# Side-chain swaps in a nanobody against PRTRC system protein C

The surface this nanobody covers on PRTRC system protein C, from Betaproteobacteria, is a largely hydrophobic helical patch, bordered by a proline-rich loop and a short strand. Nothing here comes from an assay: the structures and all effects on binding are a model's predictions.

Target sequence: MSLTPVAVRRIFIYNGRTLPDPDPQMAPEAVKQFYSAIHADLTNAAVEGGNFEGDTQTYEFRRGVGTKG

Starting nanobody: QVQLVESGGGMVQPGGSLRLSCAASGFTFSDASFSWVRRAPGKGPEWVSTIGKDGTRTDYADSVKGRFTISRDNAKNTLYLQMNSLKPEDTALYYCAKLTEEDDEGDVYWGQGTQVTVSS

Numbering runs sequentially along each chain, and swaps always refer to the binder. At the start, target Phe34 lies among binder framework residues Val37, Trp47 and Trp110, while binder Arg39 forms a salt bridge with target Asp23. Each candidate is made from the running best, initially the starting nanobody, and compared with it.

## p.Ser33Ile, p.Arg57Gln and p.Leu99Met

Binder Ser33 (CDR1) touches target Ala37, binder Arg57 (CDR2) meets target Ala40 and hydrogen-bonds to the target's Ser36 backbone, and binder Leu99 (CDR3) rests on target Phe34, Tyr35 and Ile38. What does swapping all three do?

The candidate is predicted to bind worse. It has no reliable modelled pose, so contacts cannot identify the cause.

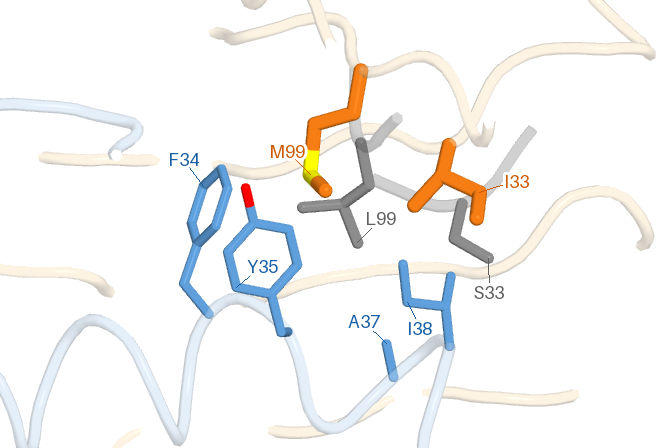
Swaps p.Leu99Met and p.Ser33Ile (old side chains gray, new orange) beside target Phe34, Ala37 and Ile38 (blue). The close-ups each come from a single predicted structure, whose polar contacts are dashed; the text follows the consensus of the predictions, so the two can differ.

## p.Thr50Leu, p.Arg57Tyr and p.Ala97Thr

Binder Thr50 (CDR2) contacts target Ala37, and binder Ala97 (CDR3) contacts target Phe34. What if both grow while tyrosine replaces the arginine at target Ser36?

This version is predicted to bind far worse. Its placement is uncertain, leaving crowding as only one possible explanation.

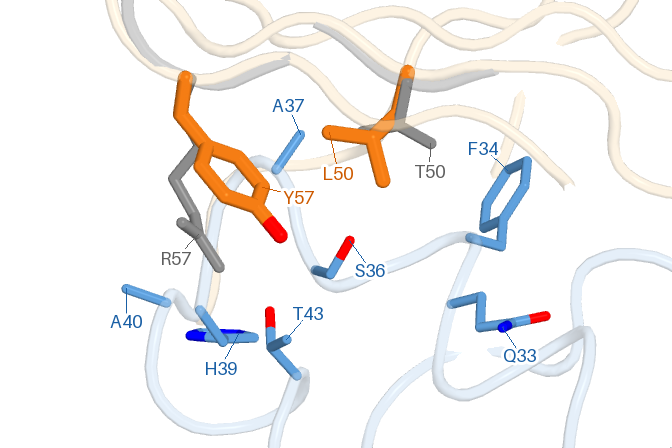
Swaps p.Thr50Leu and p.Arg57Tyr, laid onto the earlier pose, near target Ser36, Ala37 and Ala40.

## p.Glu102Asn and p.Val108Met

In CDR3, Glu102 lies against target His39, and Val108 against target Pro22 and Phe34. How do a neutral amide and a longer hydrophobic chain fare?

They are predicted to bind about as well and are not kept. Binder Asn102 has no steady partner, whereas Met108 adds target Pro20 and Tyr35. Gain and loss may cancel, or both may matter little.

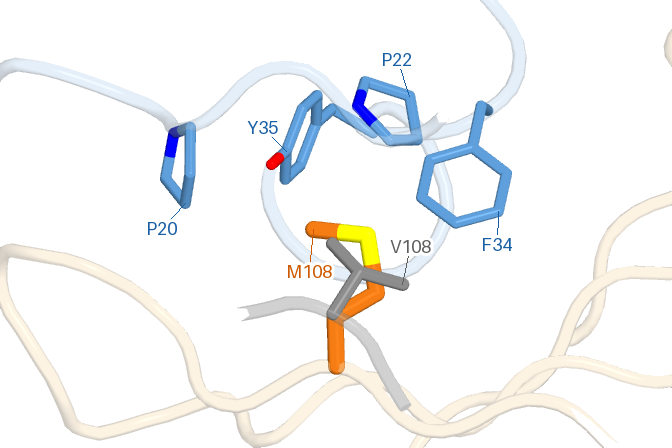
Swap p.Val108Met among target Pro20, Pro22, Phe34 and Tyr35.

## p.Ser33Arg, p.Thr50Glu and p.Arg57Trp

Binder Ser33 and Thr50 share target Ala37, and binder Arg57 reaches target Ser36 and Ala40. What follows from two charges and an indole ring here?

The result is predicted to bind far worse, and no dependable pose emerges. Long charged chains may suit alanine's methyl group poorly, though no swap is isolated.

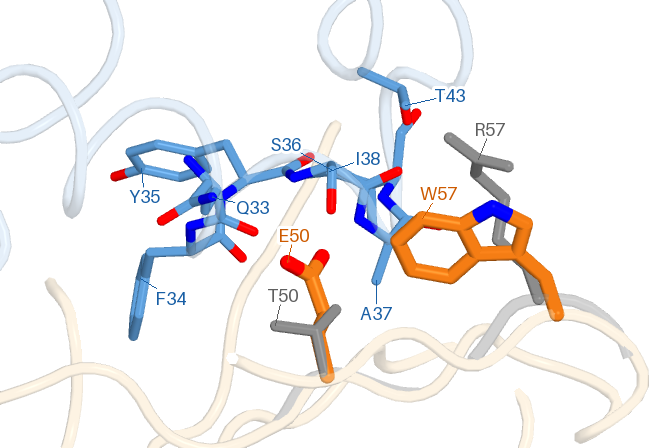
Swaps p.Arg57Trp and p.Thr50Glu, laid onto the earlier pose, near target Ser36 and Ala37.

## p.Thr50Val, p.Leu99Lys and p.Val108Trp

Binder Thr50 meets target Ala37, while binder Leu99 and Val108 both contact target Phe34. How does this trio of replacements compare?

It is predicted to bind far worse. The model cannot place it confidently; burying lysine's charge or fitting a bulky tryptophan could be costly.

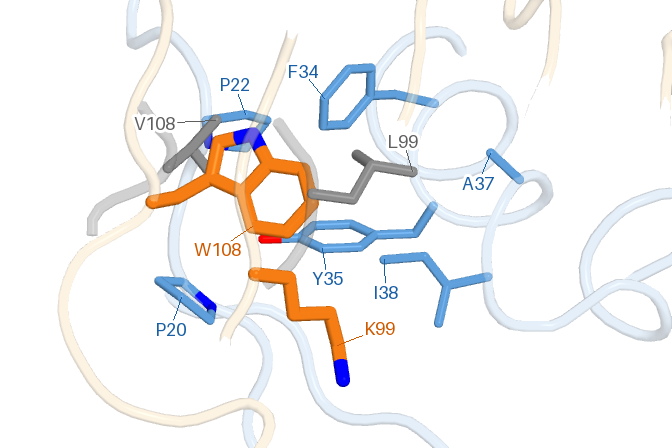
Swaps p.Val108Trp and p.Leu99Lys beside target Pro22, Phe34 and Tyr35.

## p.Leu99Ile

Binder Leu99 covers target Phe34, Tyr35 and Ile38. Does moving its branch point matter?

The candidate is predicted to bind about equally well, so the running best stands. Isoleucine touches the same three residues, consistent with its similar size and hydrophobicity.

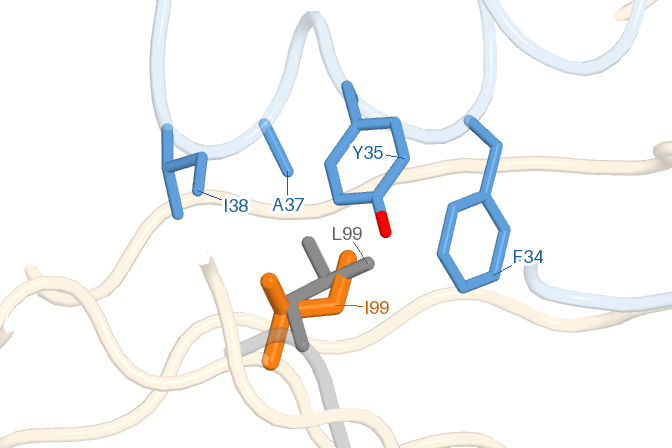
Swap p.Leu99Ile against target Phe34, Tyr35 and Ile38.

## p.Arg57Lys, p.Leu99Ile and p.Val108Thr

Binder Arg57 bonds to target Ser36, and binder Leu99 and Val108 share target Phe34. What do three conservative swaps achieve?

This combination is predicted to bind much the same and is set aside. Binder Lys57 only grazes target Ala37 and Ala40, Ile99 keeps leucine's partners, and Thr108 retains only target Pro22. A new hydrogen bond from binder Asp59 to target Ser36 may help offset the losses.

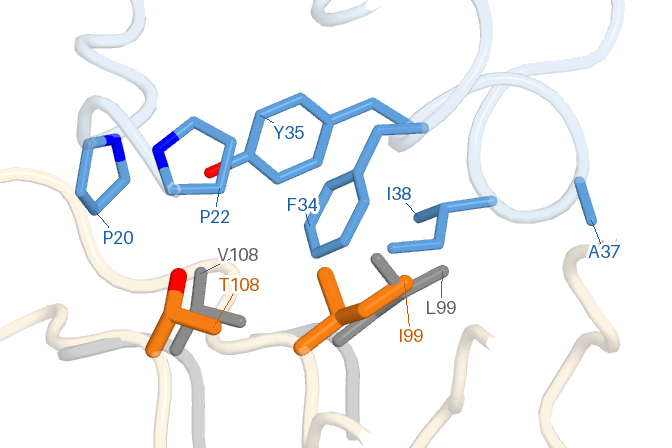
Swaps p.Leu99Ile and p.Val108Thr near target Pro22, Phe34 and Ile38.

## p.Ser33Asn, p.Thr50Leu and p.Arg57Met

Binder Ser33 and Thr50 sit against target Ala37, with binder Arg57 on target Ser36 and Ala40. What happens with these uncharged replacements?

The nanobody is predicted to bind far worse. There is no trustworthy pose to inspect, but larger side chains may again crowd target Ala37.

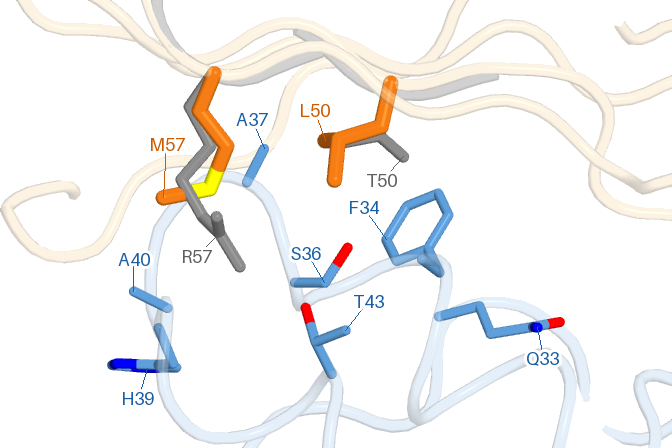
Swaps p.Thr50Leu and p.Arg57Met, laid onto the earlier pose, near target Ser36, Ala37 and Ala40.

## p.Gly106Ile

Gly106 in CDR3 only brushes target Pro20. What does giving it a side chain do?

This candidate is predicted to bind better and becomes the running best. Binder Ile106 settles against target Pro20 and Ile38, probably burying hydrophobic surface that glycine leaves open. Elsewhere, binder Glu101 gains a salt bridge with target Arg17, and binder Arg57 a hydrogen bond to the target's Ala37 backbone.

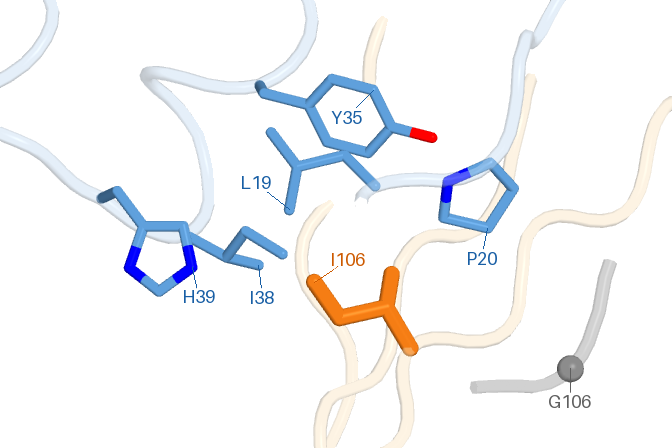
Swap p.Gly106Ile near target Pro20 and Ile38, with the old binder laid onto the new pose.

## p.Ser35Val and p.Ile106Trp

Binder Ser35 (CDR1) touches target Phe34, and binder Ile106 spans target Pro20 and Ile38. What comes of enlarging both?

The pair is predicted to bind worse. Binder Val35 keeps its partner and Trp106 adds target Leu19, but binder Trp47 loses target Phe34 and binder Val108 loses target Tyr35. The added bulk may disturb neighbouring packing.

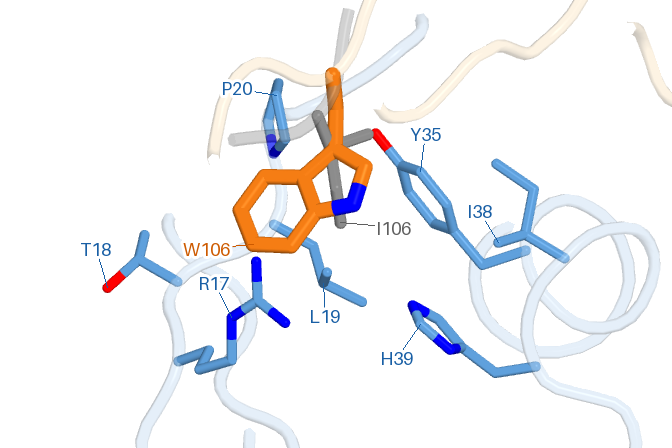
Swap p.Ile106Trp beside target Leu19, Pro20 and Ile38.

## p.Ser33Ala and p.Leu99Ile

Binder Ser33 now hydrogen-bonds to the target's Ala37 backbone, while binder Leu99 contacts target Phe34 and Tyr35. What if one loses its hydroxyl and the other changes shape?

The design is predicted to bind better, and both swaps carry forward. Binder Ala33 still touches target Ala37, and Ile99 adds target Ile38. Closer nonpolar packing is plausible. Although p.Leu99Ile alone is neutral in the starting design, the background differs here, so neither swap earns sole credit.

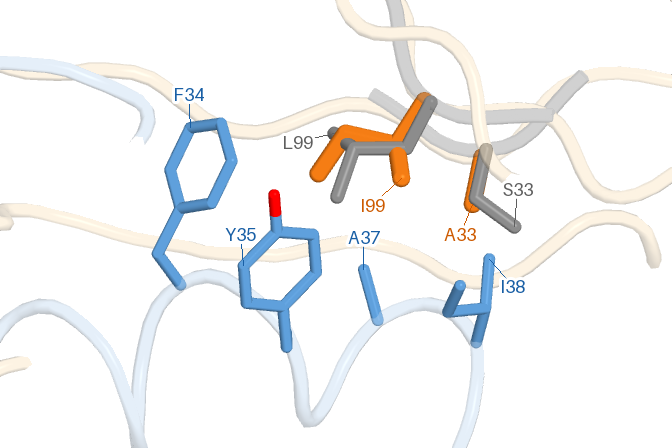
Swaps p.Leu99Ile and p.Ser33Ala against target Phe34, Ala37 and Ile38.

## p.Ser35Leu, p.Arg57Phe and p.Glu101Asn

Binder Ser35 hydrogen-bonds to the target backbone at Phe34, as binder Arg57 does at Ser36 and Ala37. Glu101 in CDR3 now just skims target Arg17, Ile38 and His39. How do their replacements fare?

They are predicted to bind far worse. Binder Leu35 contacts target Phe34 and Ala37, Phe57 meets target Thr43, and Asn101 meets target Ile38. However, those backbone bonds vanish and binder Val37 and Trp47 lose target Phe34, which likely outweighs the additions.

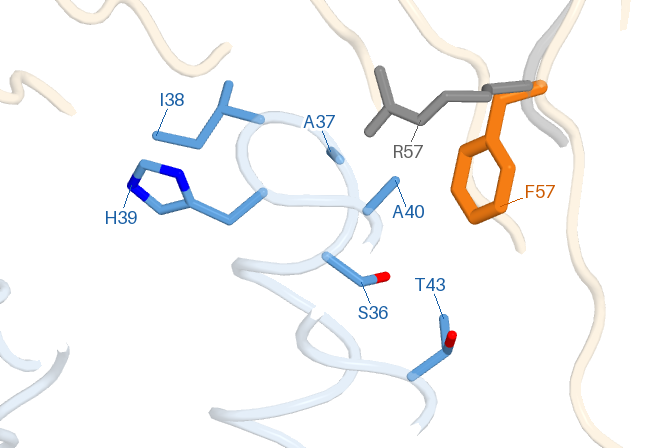
Swap p.Arg57Phe near target Ser36, Ala37 and Thr43.

## p.Phe34Leu

The binder's own Phe34, in CDR1, scarcely reaches target Ala37. What does shrinking it do?

The variant is predicted to bind worse. Binder Leu34 makes no lasting target contact, and neighbouring Ser35 loses its hydrogen bond to the target, suggesting that the ring helps position CDR1.

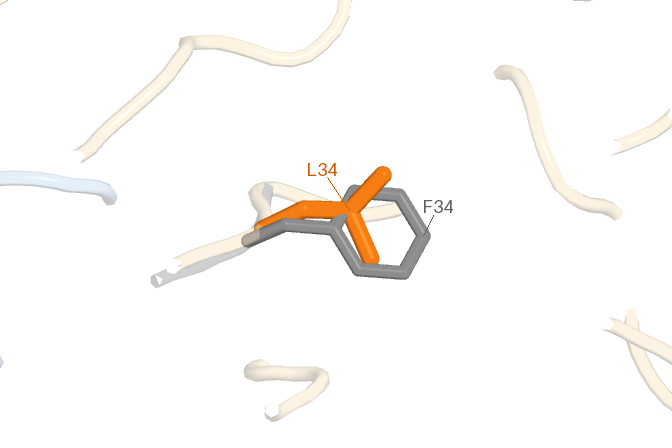
Swap p.Phe34Leu, with no target residue close enough to draw.

## p.Ser35Tyr, p.Thr50Asn and p.Val108Met

Binder Ser35 bonds to target Phe34, binder Thr50 touches target Ala37, and binder Val108 meets target Phe34 and Tyr35. Where do these three swaps lead?

They yield a candidate predicted to bind far worse, with no convincing pose. Since Met108 appears earlier in a neutral candidate, suspicion leans toward the other two swaps.

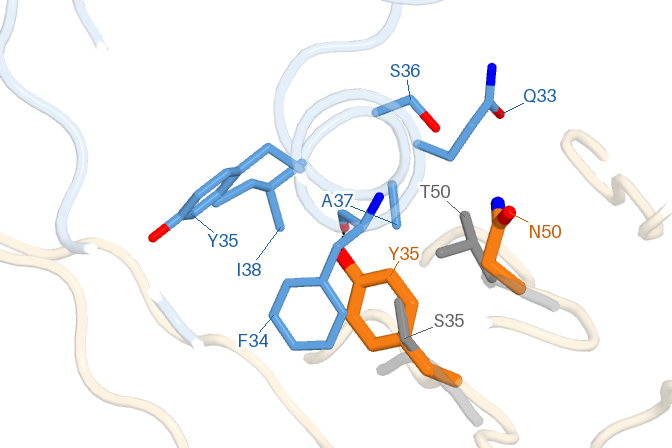
Swaps p.Ser35Tyr and p.Thr50Asn near target Phe34 and Ala37.

## p.Gly52Asp, p.Arg57Tyr and p.Glu101Asp

Binder Gly52 (CDR2) grazes target Ala37, binder Arg57 bonds to target Ser36 and Ala37, and binder Glu101 lightly touches target Arg17. What do two aspartates and a tyrosine bring?

Together they are predicted to bind better, and all three enter the running best. Binder Tyr57 lies along target Ser36, Ala40 and Thr43, while Asp52 remains marginal. Binder Asp101 forms a salt bridge with target Arg17, which binder Ile106 now also touches. Ring packing and charge pairing may both contribute.

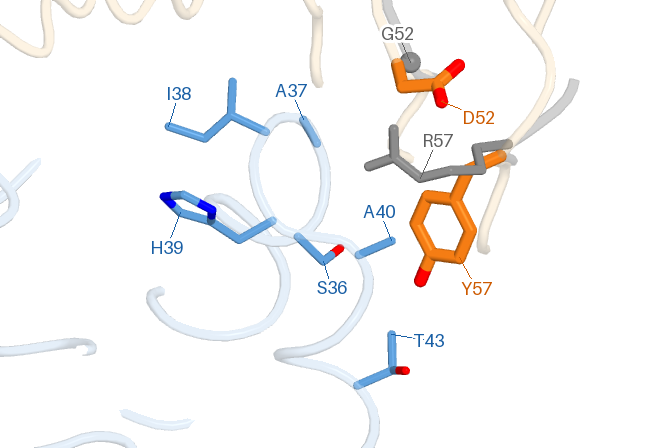
Swaps p.Arg57Tyr and p.Gly52Asp beside target Ser36, Ala37, Ala40 and Thr43.

## p.Ser35Met and p.Asp52Phe

Binder Ser35 holds its bond to target Phe34, while binder Asp52 hardly meets target Ala37. How do larger hydrophobic residues compare?

This pair is predicted to bind far worse. Binder Met35 touches target Phe34 without the bond, and binder Trp47 loses that partner. Binder Phe52 covers target Ser36, Ala37 and Ala40, apparently displacing binder Tyr57 from two of its contacts.

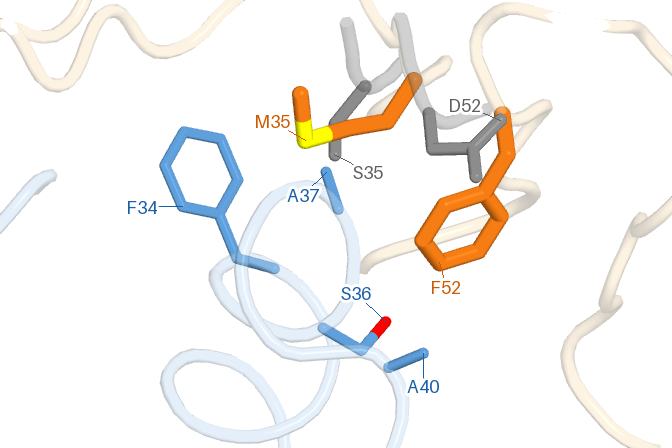
Swaps p.Ser35Met and p.Asp52Phe beside target Phe34, Ser36, Ala37 and Ala40.

## p.Ser35Ile, p.Thr50Trp and p.Asp101Glu

Binder Ser35 bonds to target Phe34, binder Thr50 rests on target Ala37, and binder Asp101 pairs with target Arg17. What if each grows?

The candidate is predicted to bind worse. Binder Glu101 keeps the salt bridge, Ile35 adds target Ala37, and Trp50 adds target Ser36. Yet the backbone bond goes, binder Trp47 loses target Phe34, and binder Tyr57 loses target Ser36 and Thr43, which suggests crowding.

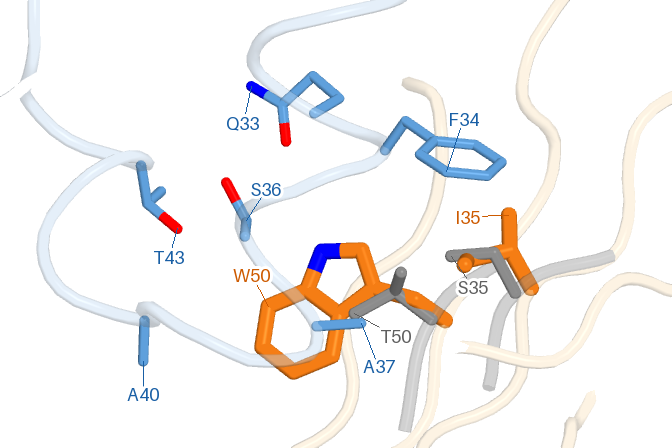
Swaps p.Thr50Trp and p.Ser35Ile near target Phe34, Ser36 and Ala37.

## What the predictions favor

The overall best carries p.Ser33Ala, p.Gly52Asp, p.Arg57Tyr, p.Leu99Ile, p.Glu101Asp and p.Gly106Ile. It is predicted to bind far better than the start, with moderate confidence in the modelled interface.

Final sequence: QVQLVESGGGMVQPGGSLRLSCAASGFTFSDAAFSWVRRAPGKGPEWVSTIDKDGTYTDYADSVKGRFTISRDNAKNTLYLQMNSLKPEDTALYYCAKITDEDDEIDVYWGQGTQVTVSS

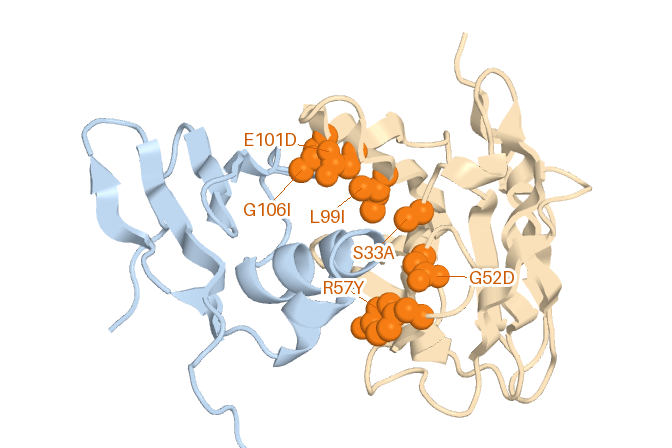
The final complex, with the target pale blue, the binder pale orange and side chains that differ from the start as orange spheres.

The predictions favor a hydrophobic cradle for target Phe34, built from binder Val37, Trp47, Ala97, Ile99, Val108 and Trp110. Binder Ile106 extends this cover to target Pro20 and Ile38 and is the only gain isolated to one swap. Around it, the best design pairs binder Arg39 with target Asp23 and binder Asp101 with target Arg17, and lays binder Tyr57 along the helical patch.

Near target Phe34 and Ala37, the predictions favor small binder residues: Ala33, Thr50 and a hydrogen-bonding Ser35, with the binder's own Phe34 retained. Every candidate that replaces binder Ser35 or Thr50 is predicted to bind worse, although each also carries other swaps. With that caution, the things to avoid are bulk at binder positions 33, 35 and 50, charge at 99, and any new contact that costs binder Trp47 its hold on target Phe34.